A serine in a glycine-flanked turn, typical of the alpha/beta hydrolase fold, marks this site on a KANL3/Tex30 hydrolase-like domain-containing protein from Actinomycetota. Around it lie glycines, prolines and basic side chains, which a 64-residue minibinder meets mainly with its first helix.

Target sequence: MKPKGLILFHGAGGNRDHGTFLDIERLIDIPILRYNFAYREANAKRPPPRADRLIEEVGEVAASFAEKLSVPQSSLVIGGRSMGGRVASMAVANGLPARGLVLLSYPFHPPGKPESLRVNHLHRIRRPTILISGDRDPFGSPQLLRHYAKWISSEVSIHILDGQNHNPKDTSKIIGPLFKWLYSLR

Starting binder: PSEEELDQFDEYLADLQGFFRDDFSDAIKDLASKEEREKLKKIAFAAFDKKLKEKKKKYLKENP

Computed backbone of the complex, before any changes:
Amino acid sequence: MKPKGLILFHGAGGNRDHGTFLDIERLIDIPILRYNFAYREANAKRPPPRADRLIEEVGEVAASFAEKLSVPQSSLVIGGRSMGGRVASMAVANGLPARGLVLLSYPFHPPGKPESLRVNHLHRIRRPTILISGDRDPFGSPQLLRHYAKWISSEVSIHILDGQNHNPKDTSKIIGPLFKWLYSLR
Amino acid sequence: PSEEELDQFDEYLADLQGFFRDDFSDAIKDLASKEEREKLKKIAFAAFDKKLKEKKKKYLKENP
Repeated sequence: MKPKGLILFHGAGGNRDHGTFLDIERLIDIPILRYNFAYREANAKRPPPRADRLIEEVGEVAASFAEKLSVPQSSLVIGGRSMGGRVASMAVANGLPARGLVLLSYPFHPPGKPESLRVNHLHRIRRPTILISGDRDPFGSPQLLRHYAKWISSEVSIHILDGQNHNPKDTSKIIGPLFKWLYSLR
Repeated sequence: PSEEELDQFDEYLADLQGFFRDDFSDAIKDLASKEEREKLKKIAFAAFDKKLKEKKKKYLKENP
């Protein structure tokens, strides 16, 4: 089934106006929702609430956007950058309907705490998934990414960006793989 | 705070750090020699990191 829409969730310190999100919306011709979590709307300096509250919000937003487009939730690709991708992945792992999952700079662990892994839910993801991360990302090495992507119970597309950190600057290296992956979903 | 809450707060601080470092680098890219820009980055990044440590201290005090 071709994707009928895409929802993008921002990272913990970010917002809907992240440059990669703007470029995705400009260059990819399906309906795209760049979403601001409620904590970001109220105060740009406020830290995010607990992950379980954000997961609930992901579910509510997915239902609302599907209704707006008059499409099934299972036809929407969801994901995001860093925290946003992580909570979207947890929602999908918990049964949220989705066509596929986009994980930009997935935060496997906090910087300096490689033992604090956020991977236990990955084996419950049964939707096509794309992972795009920089090879200098302090939240997770290419080795960690390749290892734990195998835990995802569906097809996974992996793209490691040369010389990029947790916030890759060369969006052309994100847009190309994302575009090809999106249009490979039938 | 729980370990999960601490990890999420650290993720938040890392995002703020990265955005600041990028914005500062862009703001000074045309102002001085490469050598002078690296000196300015070192000072600014250290100052901002200190603010992030203070922000974490406040968070821990307010969330025992």

All structures here are computed, so read every effect on binding as a prediction rather than a measurement.

The first round makes D15Y. The binder's Asp15 hydrogen-bonds to the backbone of the target's Ala12 and Gly13 and forms a salt bridge with its Arg81. The variant is predicted to underperform the starting design by far. No reliable pose emerges, probably because a bulky, neutral ring cannot replace a carboxylate against this loop.

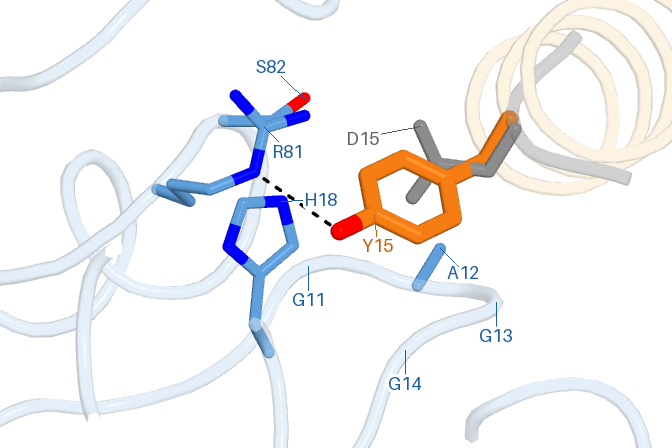
D15Y near the target's Ala12, Gly13 and Arg81, with the old side chain gray, the new one orange and target residues blue. Only one of the repeated predictions is pictured each time, with dashes for its possible hydrogen bonds; the text counts only contacts that most of the models share.

E5D/A14M/D15E alters Asp15 again, along with Glu5 and Ala14, which touch the target's Arg50 and Phe139 respectively. Predicted affinity is about unaltered, and the starting design stays. In a different pose, Asp5 loses steady contact, Met14 meets the target's Ala12 and Gly13, and Glu15 hydrogen-bonds to its Ser82 and nearby backbone. Keeping an acid may allow this alternative fit.

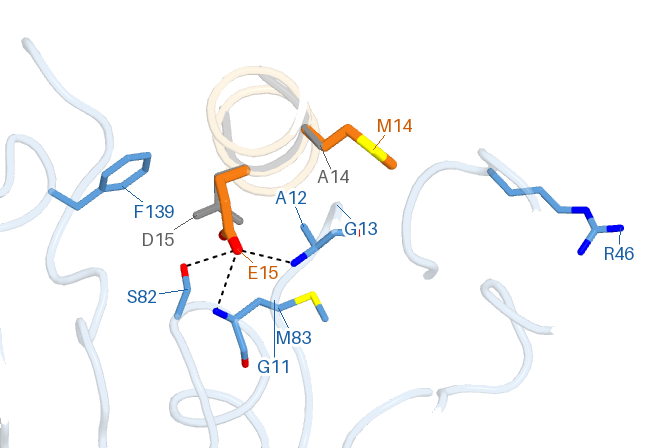
D15E and A14M near the target's Ala12, Ser82 and Phe139, with the old binder laid onto the new pose.

Binder Asp7 rests on the target's Pro110, pairs with Lys113 and hydrogen-bonds to Ser116. When D7G is introduced, predicted binding is weakened. The pose becomes uncertain, plausibly because glycine both removes these contacts and loosens the helix.

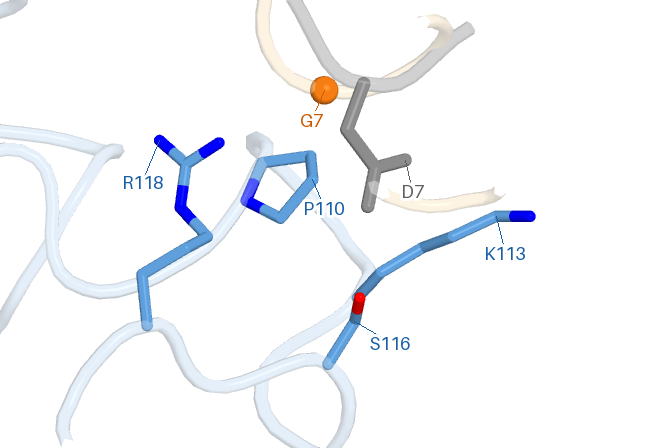
D7G beside the target's Pro110, Lys113 and Ser116.

D10L removes another salt bridge to the target's Lys113. The computed effect is favorable, making this the best design so far. Leucine only grazes the lysine, while binder Phe19 gains contact with the target's Arg81. The gain may come from a steadier helix with fewer crowded acids.

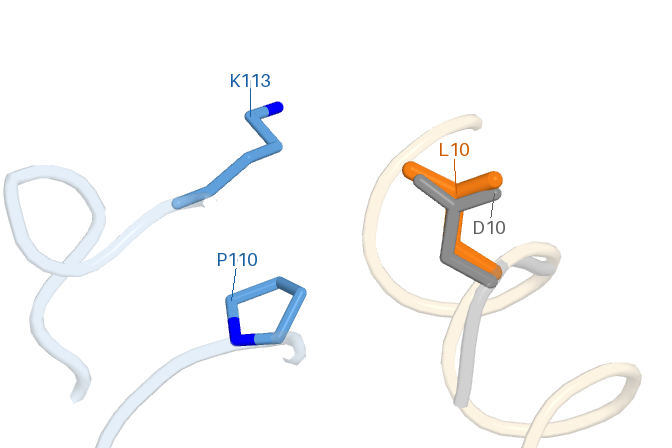
D10L beside the target's Pro110 and Lys113.

Binder Gln8 lies against the target's Pro48 and Met83 and hydrogen-bonds to Arg86 and the Pro49 backbone. Should Q8F be adopted, the target is expected to be held more weakly. The ring reaches the target's Ala51, Leu54 and Val87, but binder Asp7 trades its usual partners for the target's Arg86 and Arg118. The rigid ring seems to fit only by displacing the helix.

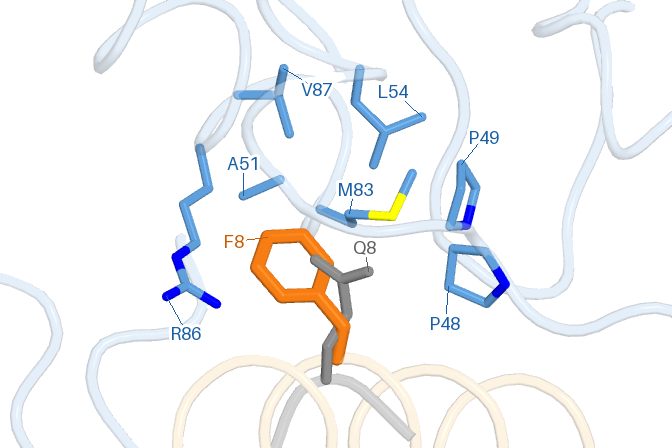
Q8F among the target's Pro48, Leu54, Met83 and Arg86.

Next comes E3Q/F19I/D22P. Glu3 skims the target's Lys113 and Ser116, Phe19 covers its Gly13, Gly14, His18, Arg81 and Asn167, and Asp22 touches its Lys169. In the prediction, this binder falls far behind the best design so far and has no dependable pose. Proline may disrupt the helix, though no mutation can be singled out.

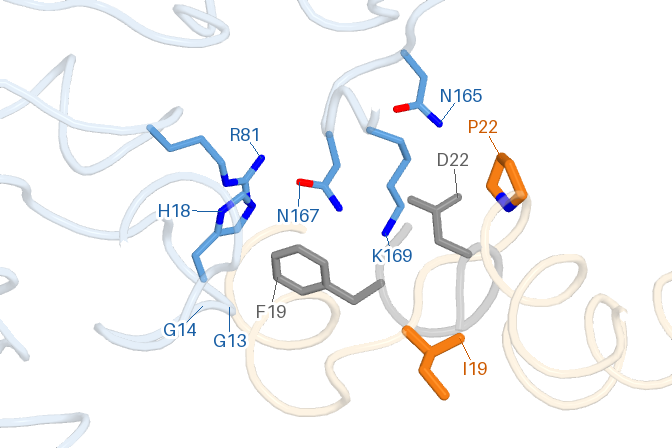
F19I and D22P near the target's Gly13, His18 and Lys169, with the variant laid onto the earlier pose.

F9Q/L10Y/D22E changes Phe9, which rests on the target's Pro47, together with Leu10 near its Lys113 and Asp22 at its Lys169. Modelled affinity is severely compromised. The binder sits differently, with Gln9 lacking a steady partner, Tyr10 on the target's Gly13 and Glu22 paired with its Arg86 and Arg118.

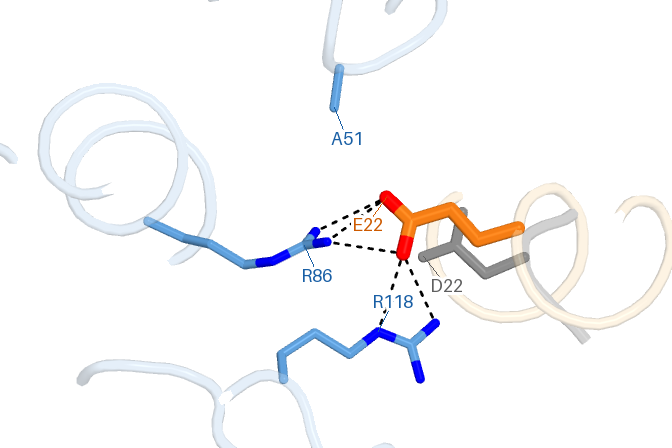
D22E near the target's Arg86 and Arg118, with the old binder laid onto the new pose.

The following round takes D22E alone, lengthening the acid beside the target's Lys169. Predicted binding is weakened, though less than with the triple mutation. The pose again changes, and Glu22 finds the same two arginines. One extra methylene apparently lets this acid compete for a site normally occupied by binder Glu11.

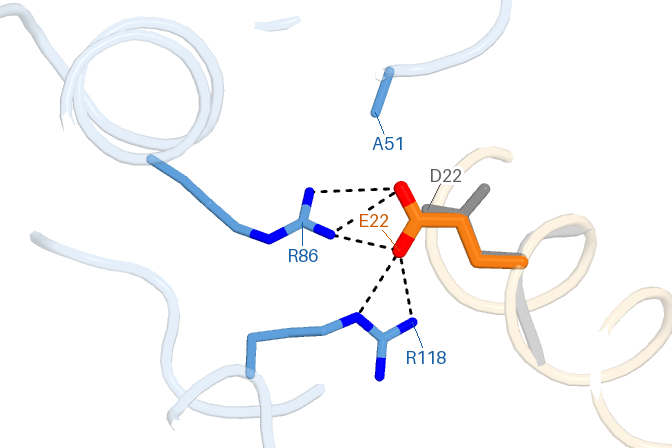
D22E alone near the target's Ala51, Arg86 and Arg118, with the old binder laid onto the new pose.

F19L trims the ring that spans the target's glycine loop, His18, Arg81 and Asn167. The predicted effect is favorable, and the mutation joins D10L in the best design so far. Leu19 touches only the target's Gly13, which binder Leu16 now reaches too. A smaller side chain may let the helix settle closer to the loop.

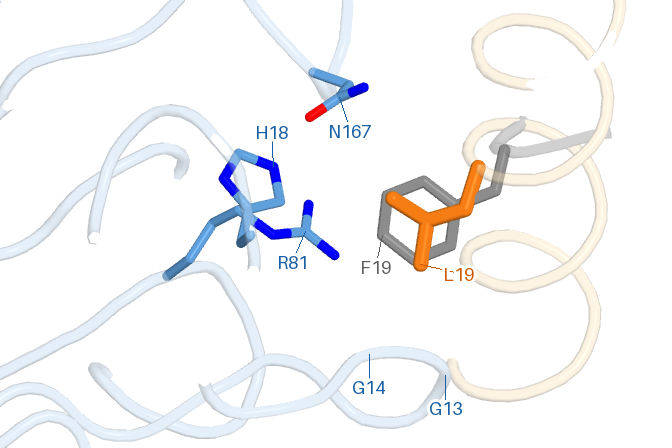
F19L near the target's Gly13, Gly14, His18, Arg81 and Asn167.

D15L replaces the acid that engages the target's Arg81 and the Ala12 and Gly13 backbone. With it, the target is expected to be held far more weakly, and no convincing pose is found. Leucine is close to aspartate in shape, so the loss of charge and hydrogen bonding is the likely cause.

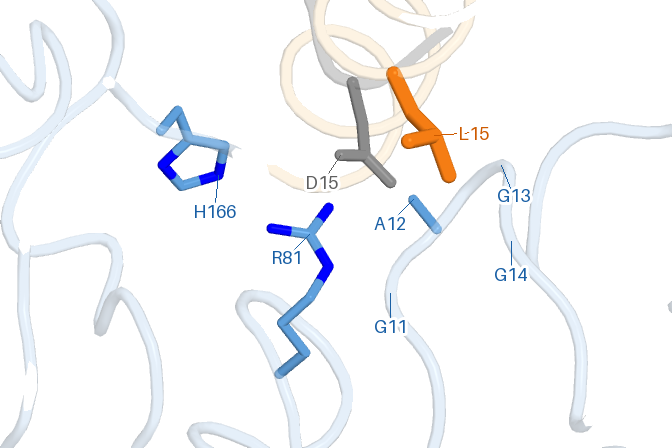
D15L beside the target's Ala12, Gly13 and Arg81.

E5I acts on a glutamate that now only brushes the target's Arg50. The variant roughly matches the best design so far in predicted binding and is not retained. Isoleucine lies against the arginine, but this contact seems to add little.

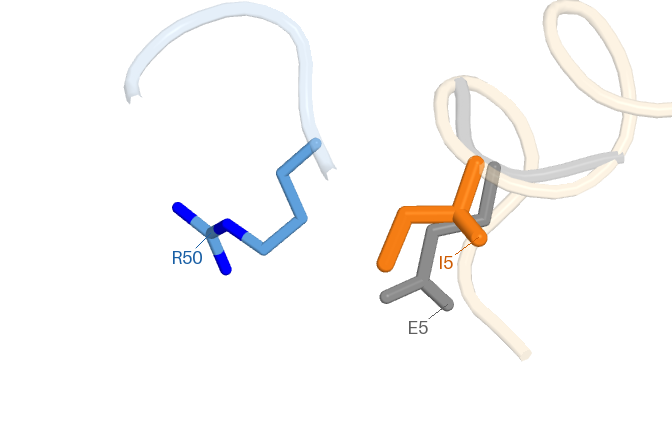
E5I beside the target's Arg50.

E5D/Q8M/K53E changes that same glutamate, Gln8 at the target's Pro48 and Pro49, and Lys53, which has no lasting contact from the binder's second helix. Predicted affinity is improved, and all three are carried forward. Asp5 forms a salt bridge with the target's Arg50, Met8 nestles against its Pro48, Ala51 and Met83, and Glu53 stays clear. Flexible methionine may fit where phenylalanine was awkward, but the credit cannot be divided.

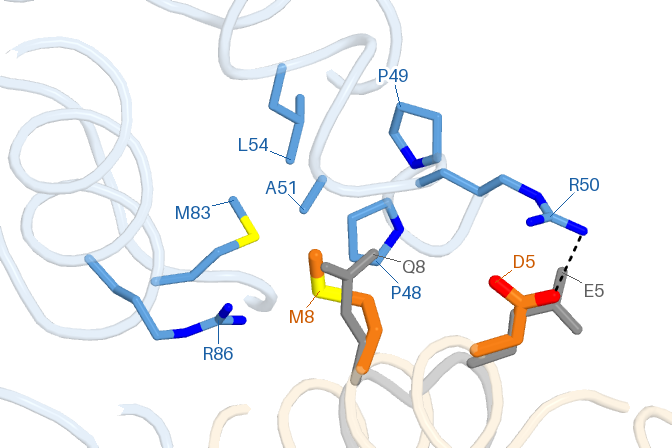
Q8M and E5D near the target's Pro48, Arg50, Ala51 and Met83.

Binder Glu4 makes glancing contact with the target's Ala51. When E4W is introduced, modelled binding is weakened. Tryptophan meets the target's Pro47, while binder Asp5 loses its salt bridge and Asp7 leaves the target's Pro110 and Lys113 for Arg86 and Arg118. As with Q8F, a large ring appears to shift the helix.

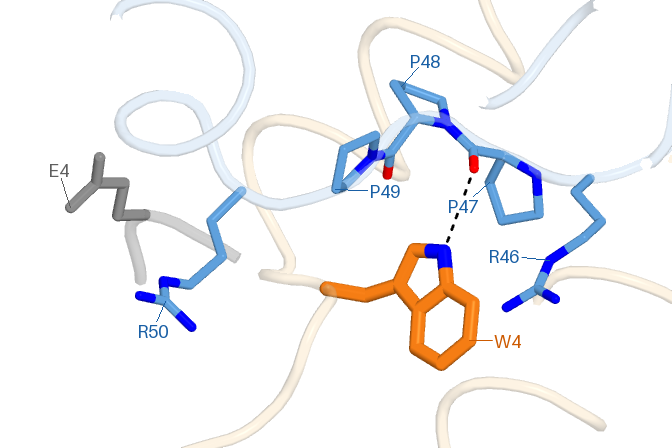
E4W near the target's Pro47 and Arg50, with the old binder laid onto the new pose.

F9Y/E11V/Y12T reworks the middle of the helix. Phe9 touches the target's Pro47, and Glu11 pairs with its Arg86 and Arg118 and hydrogen-bonds to its Met83 backbone. Tyr12 lies against the target's Ala12, Gly13, Pro47 and Pro48 and hydrogen-bonds to its Lys45 backbone. The computed effect is strongly detrimental, with no trustworthy pose. Lost contacts and two beta-branched residues in a helix could both contribute.

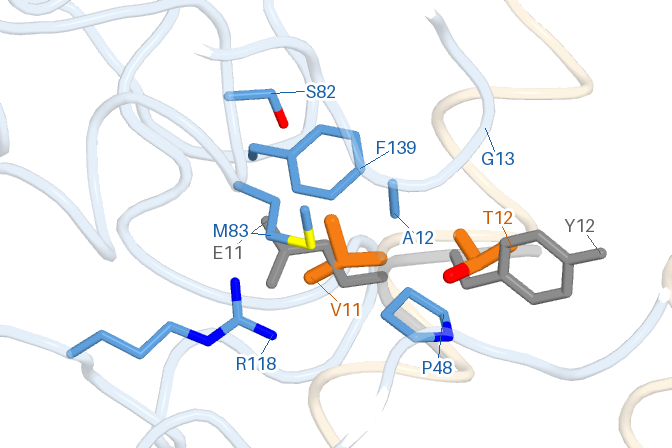
E11V and Y12T near the target's Ala12, Pro48, Met83 and Arg118.

Y12S removes just the tyrosine ring between the target's glycine loop and prolines. The expected hold on the target becomes far weaker. Serine keeps only the target's Ala12 and Pro48, and binder Asp7, Met8 and Leu16 each lose a contact. The ring probably seats the helix as well as filling space.

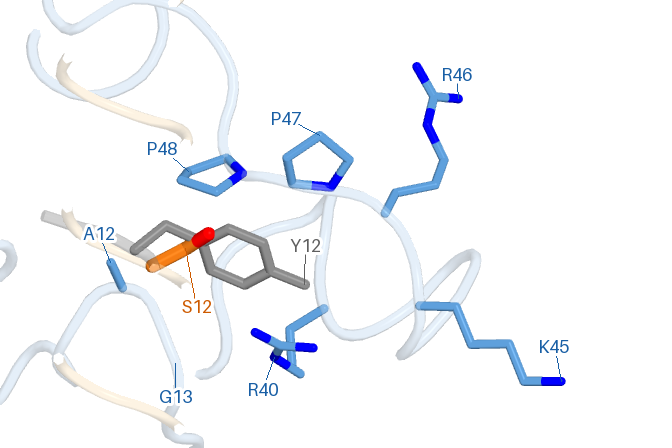
Y12S among the target's Ala12, Gly13, Lys45, Pro47 and Pro48.

E11Y/L19E/K51Y replaces the acid at the target's Arg86 and Arg118, the leucine on its Gly13, and a binder lysine with no steady contact. This variant is predicted to underperform the best design so far by a wide margin. Tyr11 turns toward the target's Pro107, His109, Pro110 and Pro111, while Glu19 and Tyr51 find no stable partner. Other binder acids take up the arginines, apparently without compensating.

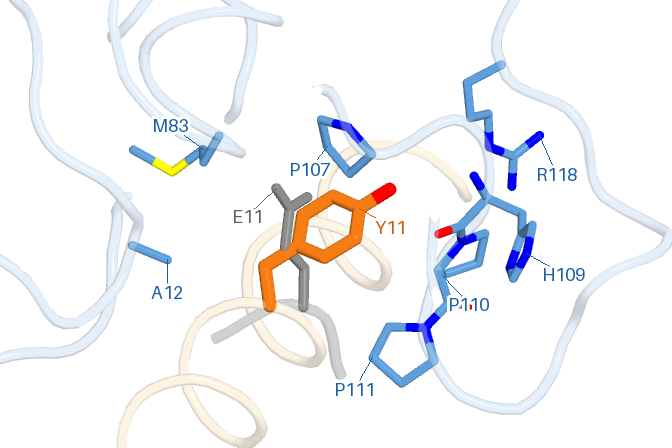
E11Y near the target's Pro107, His109, Pro110, Pro111 and Arg118.

E4I/D7E/E11M changes Glu4 near the target's Ala51, Asp7 at its Lys113 and Glu11 at its arginine pair. Predicted affinity is heavily compromised. Ile4 touches the target's Pro47, Glu7 moves to the arginines, and Met11 keeps only nonpolar contacts with the target's Met83 and Pro107. Losing the Glu11 carboxylate is a plausible cause, although that change is never tested alone.

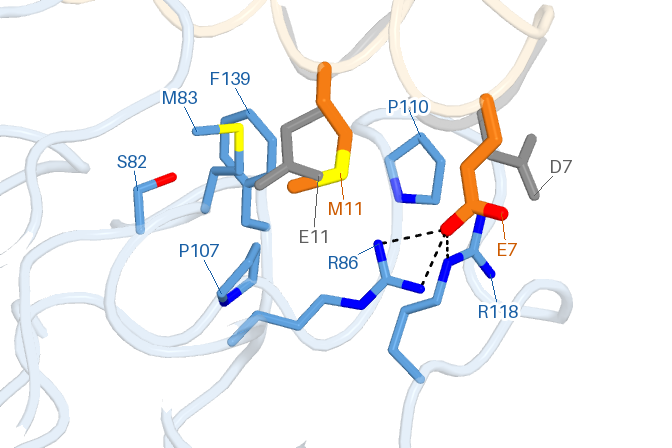
E11M and D7E near the target's Met83, Arg86, Pro107 and Arg118.

The best design overall carries E5D/Q8M/D10L/F19L/K53E. It has a confidently modelled interface and is predicted to bind far better than the start.

Final binder: PSEEDLDMFLEYLADLQGLFRDDFSDAIKDLASKEEREKLKKIAFAAFDKKLEEKKKKYLKENP

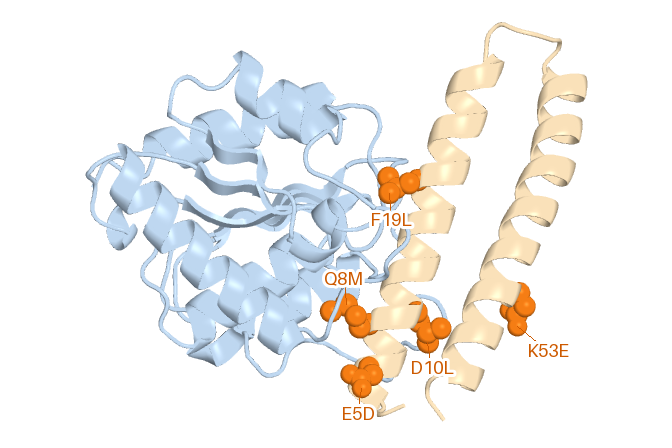
The final complex, with the target pale blue, the binder pale orange and side chains that differ from the start as orange spheres.

The predictions favor a helix with precisely placed acids. Binder Asp15 serves the target's Arg81 and glycine loop, Asp7 its Lys113 and Ser116, and Asp22 its Asn165, Asn167 and Lys169. Glu11 at the target's Arg86 and Arg118 also appears central, though the evidence comes only from combined mutations.

Among the binder's other positions, the models favor tyrosine at 12 between the target's glycine loop and prolines, and leucine at 10 and 19. Phe9 remains on the target's Pro47, while Met8 and Asp5 are supported only as part of a group. The changes to avoid are nonacidic residues at 15, glycine at 7, a small side chain at 12, a longer acid at 22, and large rings at 4 or 8, whose new contacts come at the expense of established ones.